# Substitutions in a helical minibinder against an archaeal PadR protein

## The starting design

The starting design was a 71-residue minibinder with two helices and an acidic tail. It was modelled against an archaeal protein annotated as a transcription regulator with a PadR N-terminal domain.

Target sequence, possibly one domain of the protein: MSDPTESTPCCPPDCCDMRGLLTFQILWELDKEEMNGQQIAEKIAVRRGSKPTPGTIYPALKELKQGGLIKGRRNGRQIIYHLTPEGKKGLAEASRYFLQAFGDIAEDVKVKVIVIKGEDCGC

Starting binder sequence: SEEEKKAAMAAVIAANQISIEKLKELLKNAKPGDAREVLREVMQTMLKGFGMFMSNLIMMRKEKNEDDDDD

This is the structural model for those sequences.
């Protein structure tokens, strides 16, 4: 049993890593309010400066739906998504893990960023 | 199976812990001139590790009941 999608190393690390971040961002936005897929993409674009493509966001929505973390209901020609109770639990679990696993590193990085403050903004 | 899914998540968590320990060592030894490289490595490690966690979290919750996906 092989992983065809994982066996393609030509995918940039950011692309592959972004799948997991994208699913988390979707859950985070839906915890605030219900939205259709386009609205979710727009909310995420505000934070990233670029809008996820339909080829990126809709597979992520499908995974979350298949995992029972979100549910869609038809509203006219649109599907409005919301978190299920399992989705709320999953968001909380992921948030807790992030803080437990990376929280102290994130604090340490904040201190180091101050040290480089005058140089990195030059891009 | 449920056992295999739990084992996969445990492996992800263990692998992330190893990467975190290496990152802590990098941060401990970092010089001011290394800050940009250190920040890039930290971000890359966190995104990869968290992404793997999210993928497994979703996989663990997948069920054979996928016929209830529309309403």
């Amino acid at each position: 049993m092989s992983d065809p999608t994982e066996s393609t190393p030509c995918c940039p690390p950011d692309c592959c890593d972004m799948r997991g971040l994208l699913t988390f961002q979707i859950l985070w936005e839906l915890d605030k309010e219900e939205m259709n897929g386009q609205q979710i993409a727009e909310k995420i674009a505000v934070r990233r400066g670029s809008k996820p493509t339909p080829g990126t966001i809709y597979p992520a929505l499908k995974e979350l739906k298949q995992g029972g973390l979100i549910k869609g209901r038809r509203n006219g020609r649109q599907i409005i998504y919301h978190l299920t109770p399992e989705g709320k639990k999953g968001l909380a679990e992921a948030s807790r893990y992030f803080l437990q696993a990376f929280g102290d590193i994130a604090e340490d990085v904040k201190v180091k960023v101050i040290v480089i403050k005058g140089e990195d903004c030059g891009c | 199976s449920e056992e295999e899914k739990k084992a996969a998540m445990a492996a992800v968590i263990a692998a992330n812990q190893i990467s975190i320990e290496k990152l802590k060592e990098l941060l401990k030894n970092a010089k001011p001139g290394d800050a940009r490289e250190v920040l890039r490595e930290v971000m890359q490690t966190m995104l990869k590790g968290f992404g793997m966690f999210m993928s497994n979290l979703i996989m663990m919750r997948k069920e054979k009941n996928e016929d209830d996906d529309d309403d």

All structures and effects reported here came from computation, and none from experiment.

Binder helix 1 lay along the target stretch from Y97 to K112. Its I13, I20, L23 and L27 supplied nonpolar contacts, N16 hydrogen-bonded to target Y97, and K24 formed a salt bridge with target D104. Helix 2 covered a longer path. Its early turns met target V109, V113 and I116, while M46, F50, F53 and M54 faced a patch that included target F24, A94, Y97, F98 and F102. At its far end, I58 lay against target T23, E63 and L64, and R61 paired with target E86 and E93.

Each mutant was built on the best design so far, called the baseline, and compared with it. Residues belong to the binder unless identified as the target's.

## The chain ends and the aromatic face of helix 2

E2→D was predicted to be neutral for binding the target. Neither side chain made steady contact from this site at the start of helix 1, and the charge was conserved. The substitution was not kept.

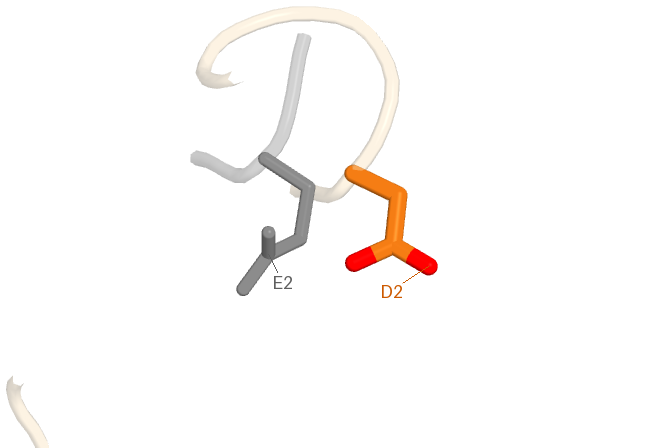
E2→D, with no target residue near enough to draw; close-ups show the old side chain in gray, the new one in orange and target residues in blue. Dashes in these pictures mark polar contacts in a single prediction; the discussion ignores those that don't recur across predictions.

The mutant carrying K24→V, F53→V, I58→K and E66→N was predicted to bind far less tightly than the baseline, and was discarded. It could not be placed reliably on the target, so its contacts were unknown. Valine could not reproduce the K24 salt bridge and offered much less surface than the F53 ring, while lysine brought a charge to the largely nonpolar site of I58. E66, in the tail, had made no steady contact. Any of the first three changes might have contributed.

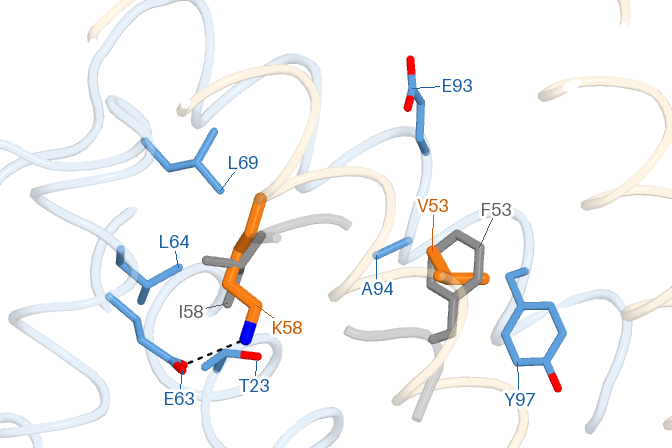
I58→K and F53→V, shown with target T23, E63, L64, L69, E93, A94 and Y97.

With F50→W in the sequence, predicted affinity was lower. The tryptophan retained the contacts with target F24, A94 and F98 and also reached target L21, but L27 on helix 1 lost its contact with target K112. The larger ring may have shifted the binder's seating on the target, at a cost that the added contact did not repay. F50 stayed.

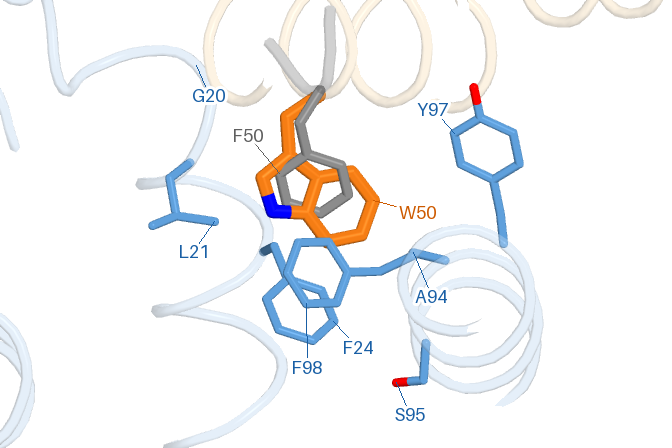
F50→W among target L21, F24, A94, Y97 and F98.

D68→S was likely neutral for binding, according to the prediction. It removed one negative charge from the tail, at a position where neither residue touched the target steadily. The baseline was unchanged.

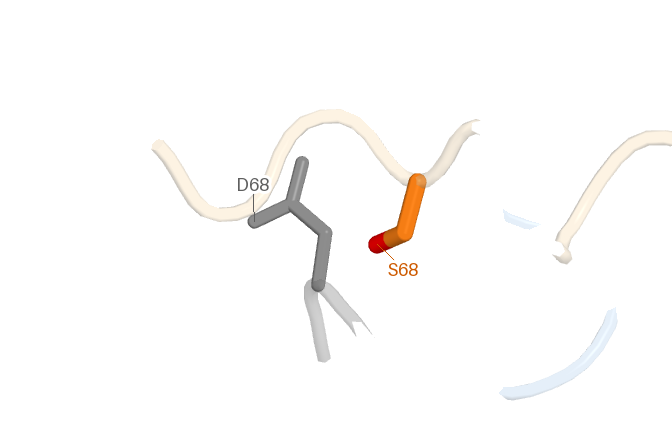
D68→S, with the old binder laid onto the new pose and no target residue close enough to draw.

The combination of K24→S, K48→P, F53→W and E66→R gave a complex predicted to be far weaker than the baseline, and was dropped. The mutant had no dependable modelled position. K48 had rested against target D17 from the middle of helix 2, where proline would be expected to disrupt backbone hydrogen bonding. Loss of the K24 salt bridge and extra bulk at position 53 were other possible causes, and the charge reversal in the tail was not assessed separately.

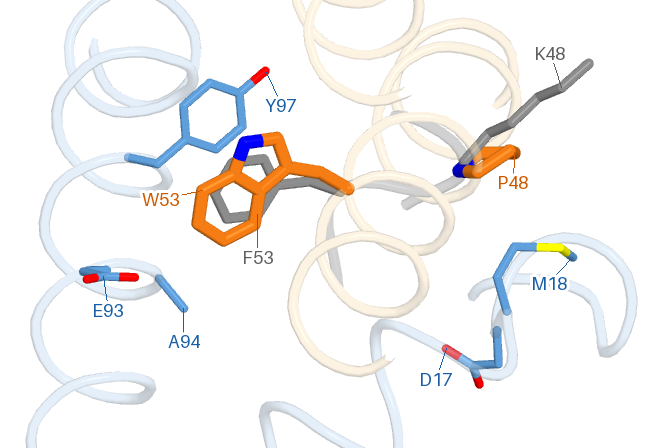
F53→W and K48→P, shown with target D17, M18, E93, A94 and Y97.

Once F53→Y was introduced, predicted affinity was higher. The tyrosine lay against target A94 and Y97, just as the phenylalanine had. It preserved the flat ring and added a hydroxyl, which may suit a site near the polar target E93. No new hydrogen bond appeared, however, so the contacts did not explain the gain. This mutant became the baseline.

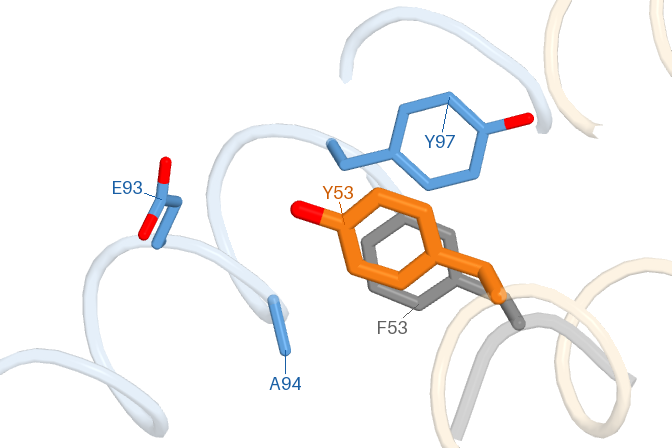
F53→Y beside target E93, A94 and Y97.

## Helix 1 and the adjoining nonpolar surface

Together, I13→V, L27→I, R36→I and I58→L were predicted to be strongly detrimental to binding. The local changes looked modest. V13 still met target Y97, I27 kept target K112 and added V109, and L58 kept target T23 and L64 and added L69. Position 36 only grazed the target before and after. Elsewhere, L39 lost its contact with target I116. Altered side-chain branching may have disturbed the fit of the helices, but the contacts did not account for so large a loss. None of the four was kept.

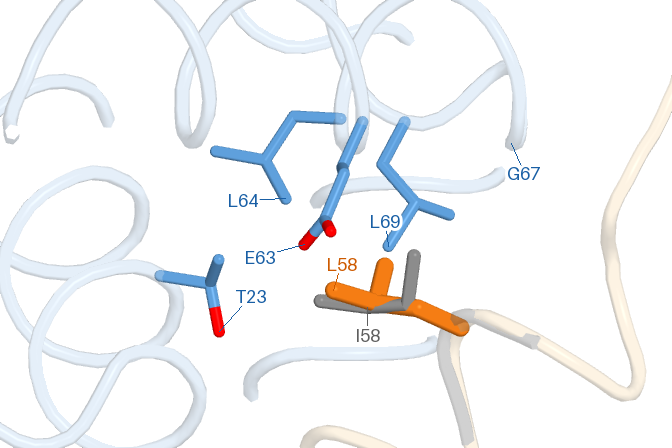
I58→L, shown with target T23, E63, L64, G67 and L69.

The I20→V mutant was predicted to bind more tightly than the baseline. Isoleucine had contacted target A101, F102 and I105, whereas valine, one carbon smaller, touched only the last two. On helix 2, M54 gained a contact with target A94. A smaller branched residue may have let the binder settle more comfortably against the target. V20 was carried forward alongside Y53.

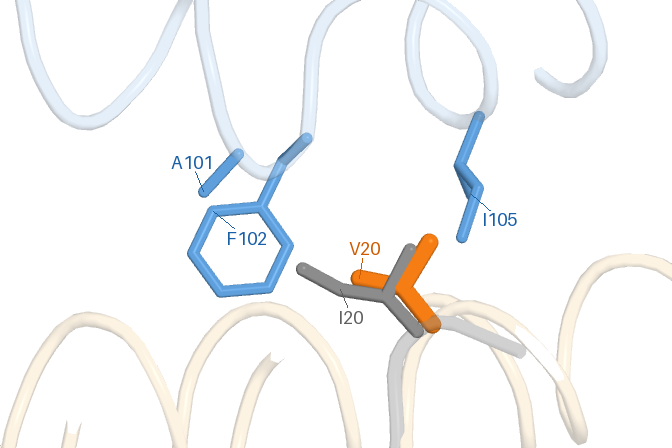
I20→V facing target A101, F102 and I105.

With L27→V, R36→V, F50→M and Y53→R in place, predicted affinity was much lower, and the set was rejected. No reliable arrangement of the complex emerged. In the baseline, F50 had contacted target F24, A94, Y97, F98 and F102, with Y53 beside it on target A94 and Y97. Replacing both rings with flexible chains, one of them charged, plausibly undermined this patch. The mutant also shortened L27, which had spanned target I105, D108 and K112, and replaced the lightly engaged R36, so no single cause could be assigned.

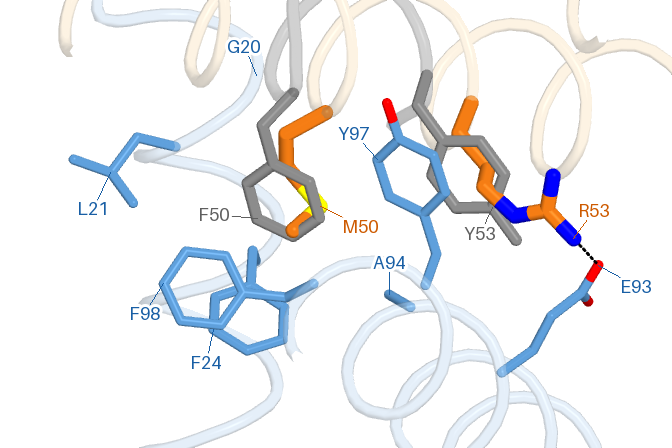
F50→M and Y53→R, shown with target L21, F24, E93, A94, Y97 and F98.

## The flanks of helix 2 and the tail

Q44→M was predicted to be neutral for binding. Glutamine had made no steady contact, while methionine reached target C16. That residue lies outside the target's helical binding surface, and touching it apparently added little. Q44 was retained.

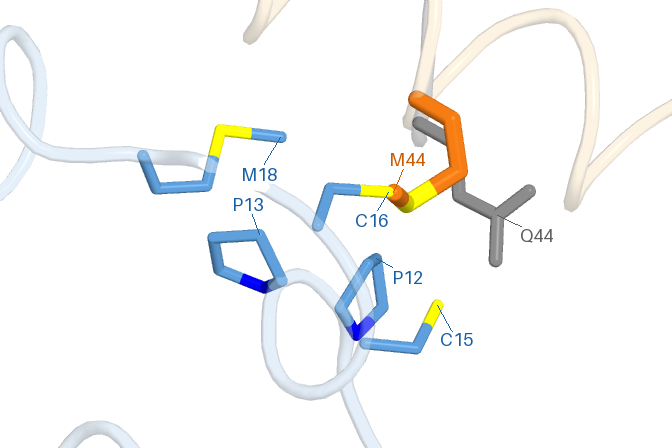
Q44→M near target P12, P13, C15, C16 and M18.

The L47→M mutant was predicted to bind about as tightly as the baseline, and was not adopted. Both side chains rested on target L21, suggesting that either nonpolar residue could serve there. A hydrogen bond also appeared between K62 and target Q66, with no evident benefit.

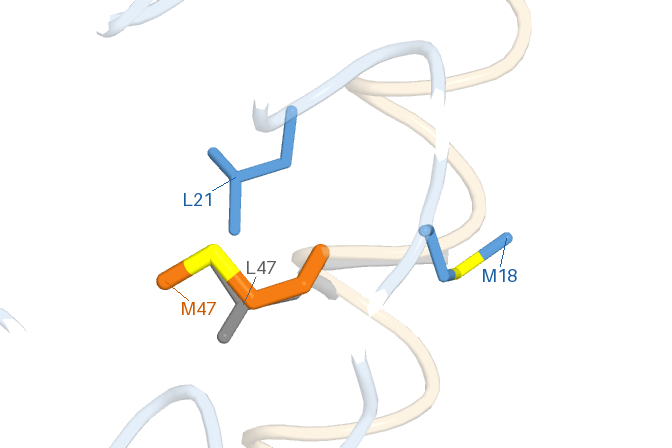
L47→M beside target M18 and L21.

After S55→R, predicted affinity was essentially unchanged. Serine had only brushed target G20, and the longer arginine lay against it more fully. Glycine offers little surface to bury, and no salt bridge formed, which may explain the lack of effect. The baseline kept S55.

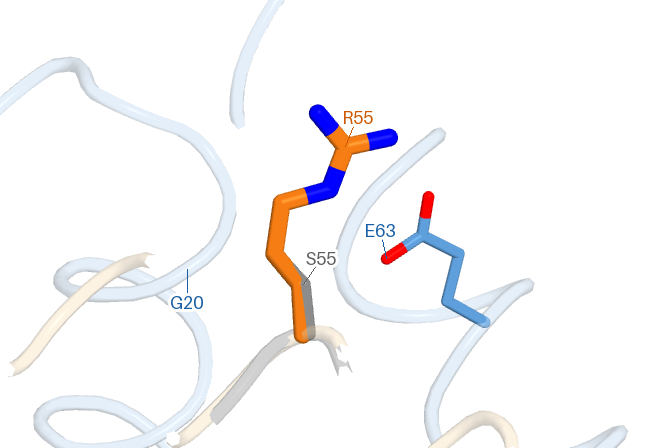
S55→R, shown with target G20 and E63.

D68→E was also predicted to be neutral for binding, and was left out. The longer acid still found no steady partner on the target. Together with the earlier serine result, this suggested that neither charge nor length mattered much at this tail position.

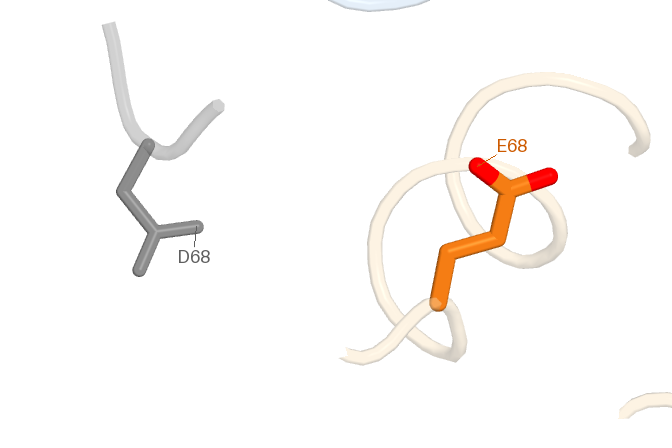
D68→E, with the old binder superimposed on the new pose and no target residue within drawing range.

The complex with the R40→Q mutant was predicted to be about as tight as the baseline. Neither residue engaged the target steadily. Elsewhere, L47 gained a contact with target M18, R61 reached target G67 and K62 hydrogen-bonded to target Q66, while L27 lost target D108. These shifts brought no net advantage, and R40 stayed.

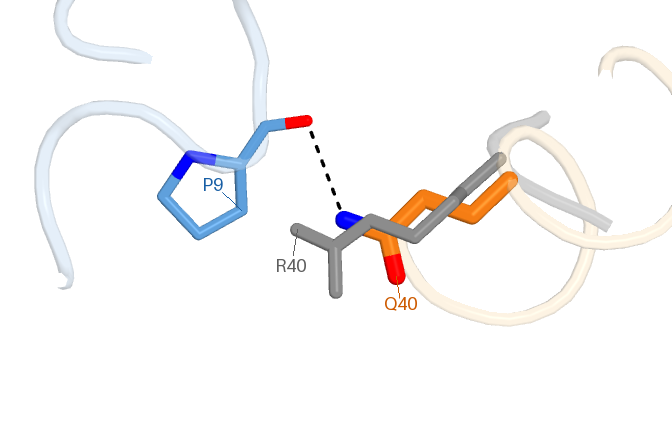
R40→Q, shown with target P9.

With K62→R, predicted affinity remained about the same. In the loop just beyond helix 2, both long, positively charged side chains lay against target Q66 and G67. They appeared interchangeable, and the lysine was retained.

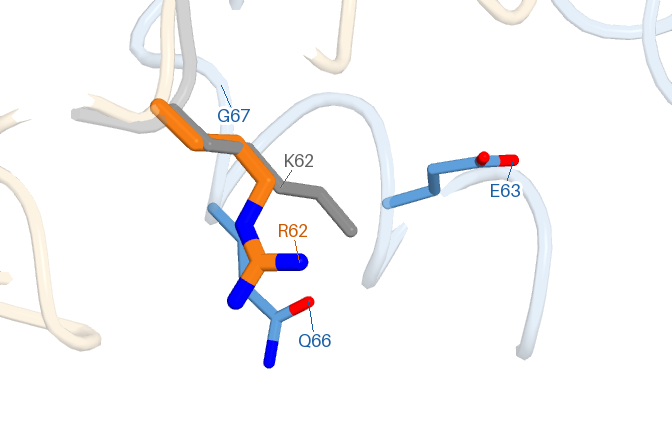
K62→R near target E63, Q66 and G67.

## Along the length of helix 2

The set A35→M, M43→I, S55→R and L57→M was predicted to be beneficial for binding. M35 kept the alanine's contact with target I116 and extended to target K112, while I43 met target V109 as the methionine had. Near the other end of the helix, L57 had been only loosely engaged, whereas M57 settled against target L69 and G90. R55 came close to target R19, a potentially unfavorable pairing of like charges. In addition, V42 gained target I105, M54 gained target T23, and K62 hydrogen-bonded to target Q66.

Flexible methionines may have filled space at both ends of the helix. S55→R had been neutral alone, so it was unlikely to explain the gain by itself, but the other three substitutions were not separated. All four entered the baseline.

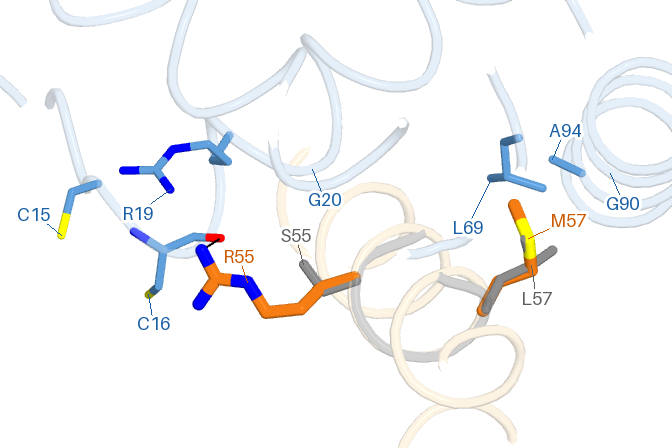
L57→M and S55→R, shown with target R19, G20, L69, G90 and A94.

The mutant combining Q44→K, Y53→L, R55→E and D69→E was predicted to bind far less tightly than the baseline. E55 removed the like-charge pairing and hydrogen-bonded to the backbone of target G20. K44 reached target C15, while the tail residue at position 69 lost a marginal contact with target K65. L53 kept target Y97 but no longer touched target A94.

Elsewhere, F50 lost target Y97, and both L27 and V42 lost target I105. New contacts from V20, L47 and R61 evidently did not compensate. Removal of the ring at position 53 may have loosened the central packing, although that change was not isolated. The set was discarded.

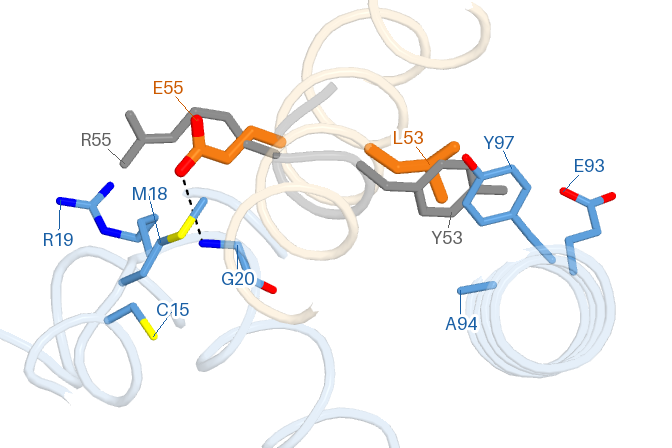
R55→E and Y53→L, shown with target R19, G20, E93, A94 and Y97.

Once M59→Q was in the sequence, predicted affinity was much the same. Neither residue made steady contact with the target, so the added polarity had no obvious bearing on the interface. M59 stayed.

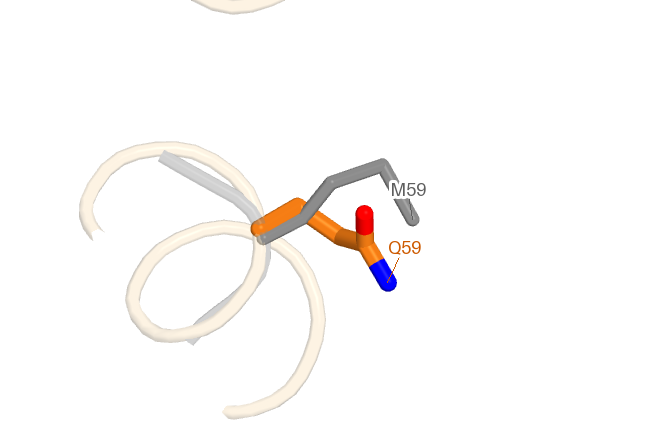
M59→Q, with no target residue close enough to be shown.

M52→Y was predicted to be neutral for binding, and was not kept. The tyrosine reached target M18, where methionine had made no steady contact. As with Q44→M, extra contact with this outlying segment of the target seemed to count for little.

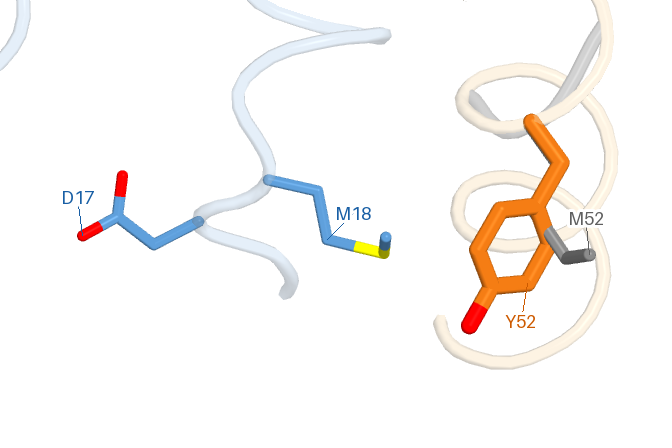
M52→Y near target D17 and M18.

## The resulting complex

The best design overall carried I20→V, A35→M, M43→I, F53→Y, S55→R and L57→M. It was predicted to bind far more tightly than the starting design, and its interface was modelled with confidence.

Final binder sequence: SEEEKKAAMAAVIAANQISVEKLKELLKNAKPGDMREVLREVIQTMLKGFGMYMRNMIMMRKEKNEDDDDD

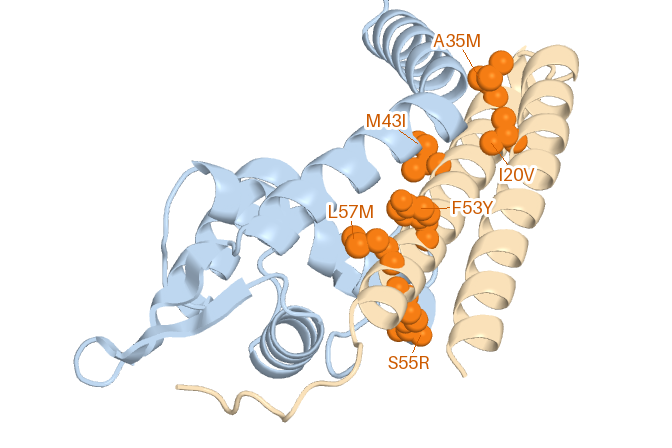
The whole final complex, with the target in pale blue, the binder in pale orange and side chains that differ from the start as orange spheres.

## What the target favors in a binder

The predictions favored a continuous nonpolar face centered on binder M46, F50, Y53 and M54, covering target F24, A94, Y97, F98 and F102. Fit appeared to matter more than bulk. In single substitutions, phenylalanine was preferred to tryptophan at position 50, tyrosine to phenylalanine at 53, and valine to isoleucine at 20.

On one side of this center, L23, L27, M35, L39, V42 and I43 covered the target stretch from I105 to I116. On the other, M57 and I58 met target L69, G90, T23 and L64. The methionines at 35 and 57 and the isoleucine at 43 were supported only as part of a group. Polar anchors included N16 with target Y97 and R61 with target E93, though neither was varied.

The predictions argued against enlarging F50 and, less directly, against removing the ring at 53, placing proline within helix 2 or changing several packed residues on both helices at once. Those last three warnings rested on combined substitutions. Single changes at positions 2, 40, 44, 47, 52, 55, 59, 62 and 68 left predicted binding about the same, even when they added a contact. The computed gains came instead from mutants that refined the packing along the target's helices.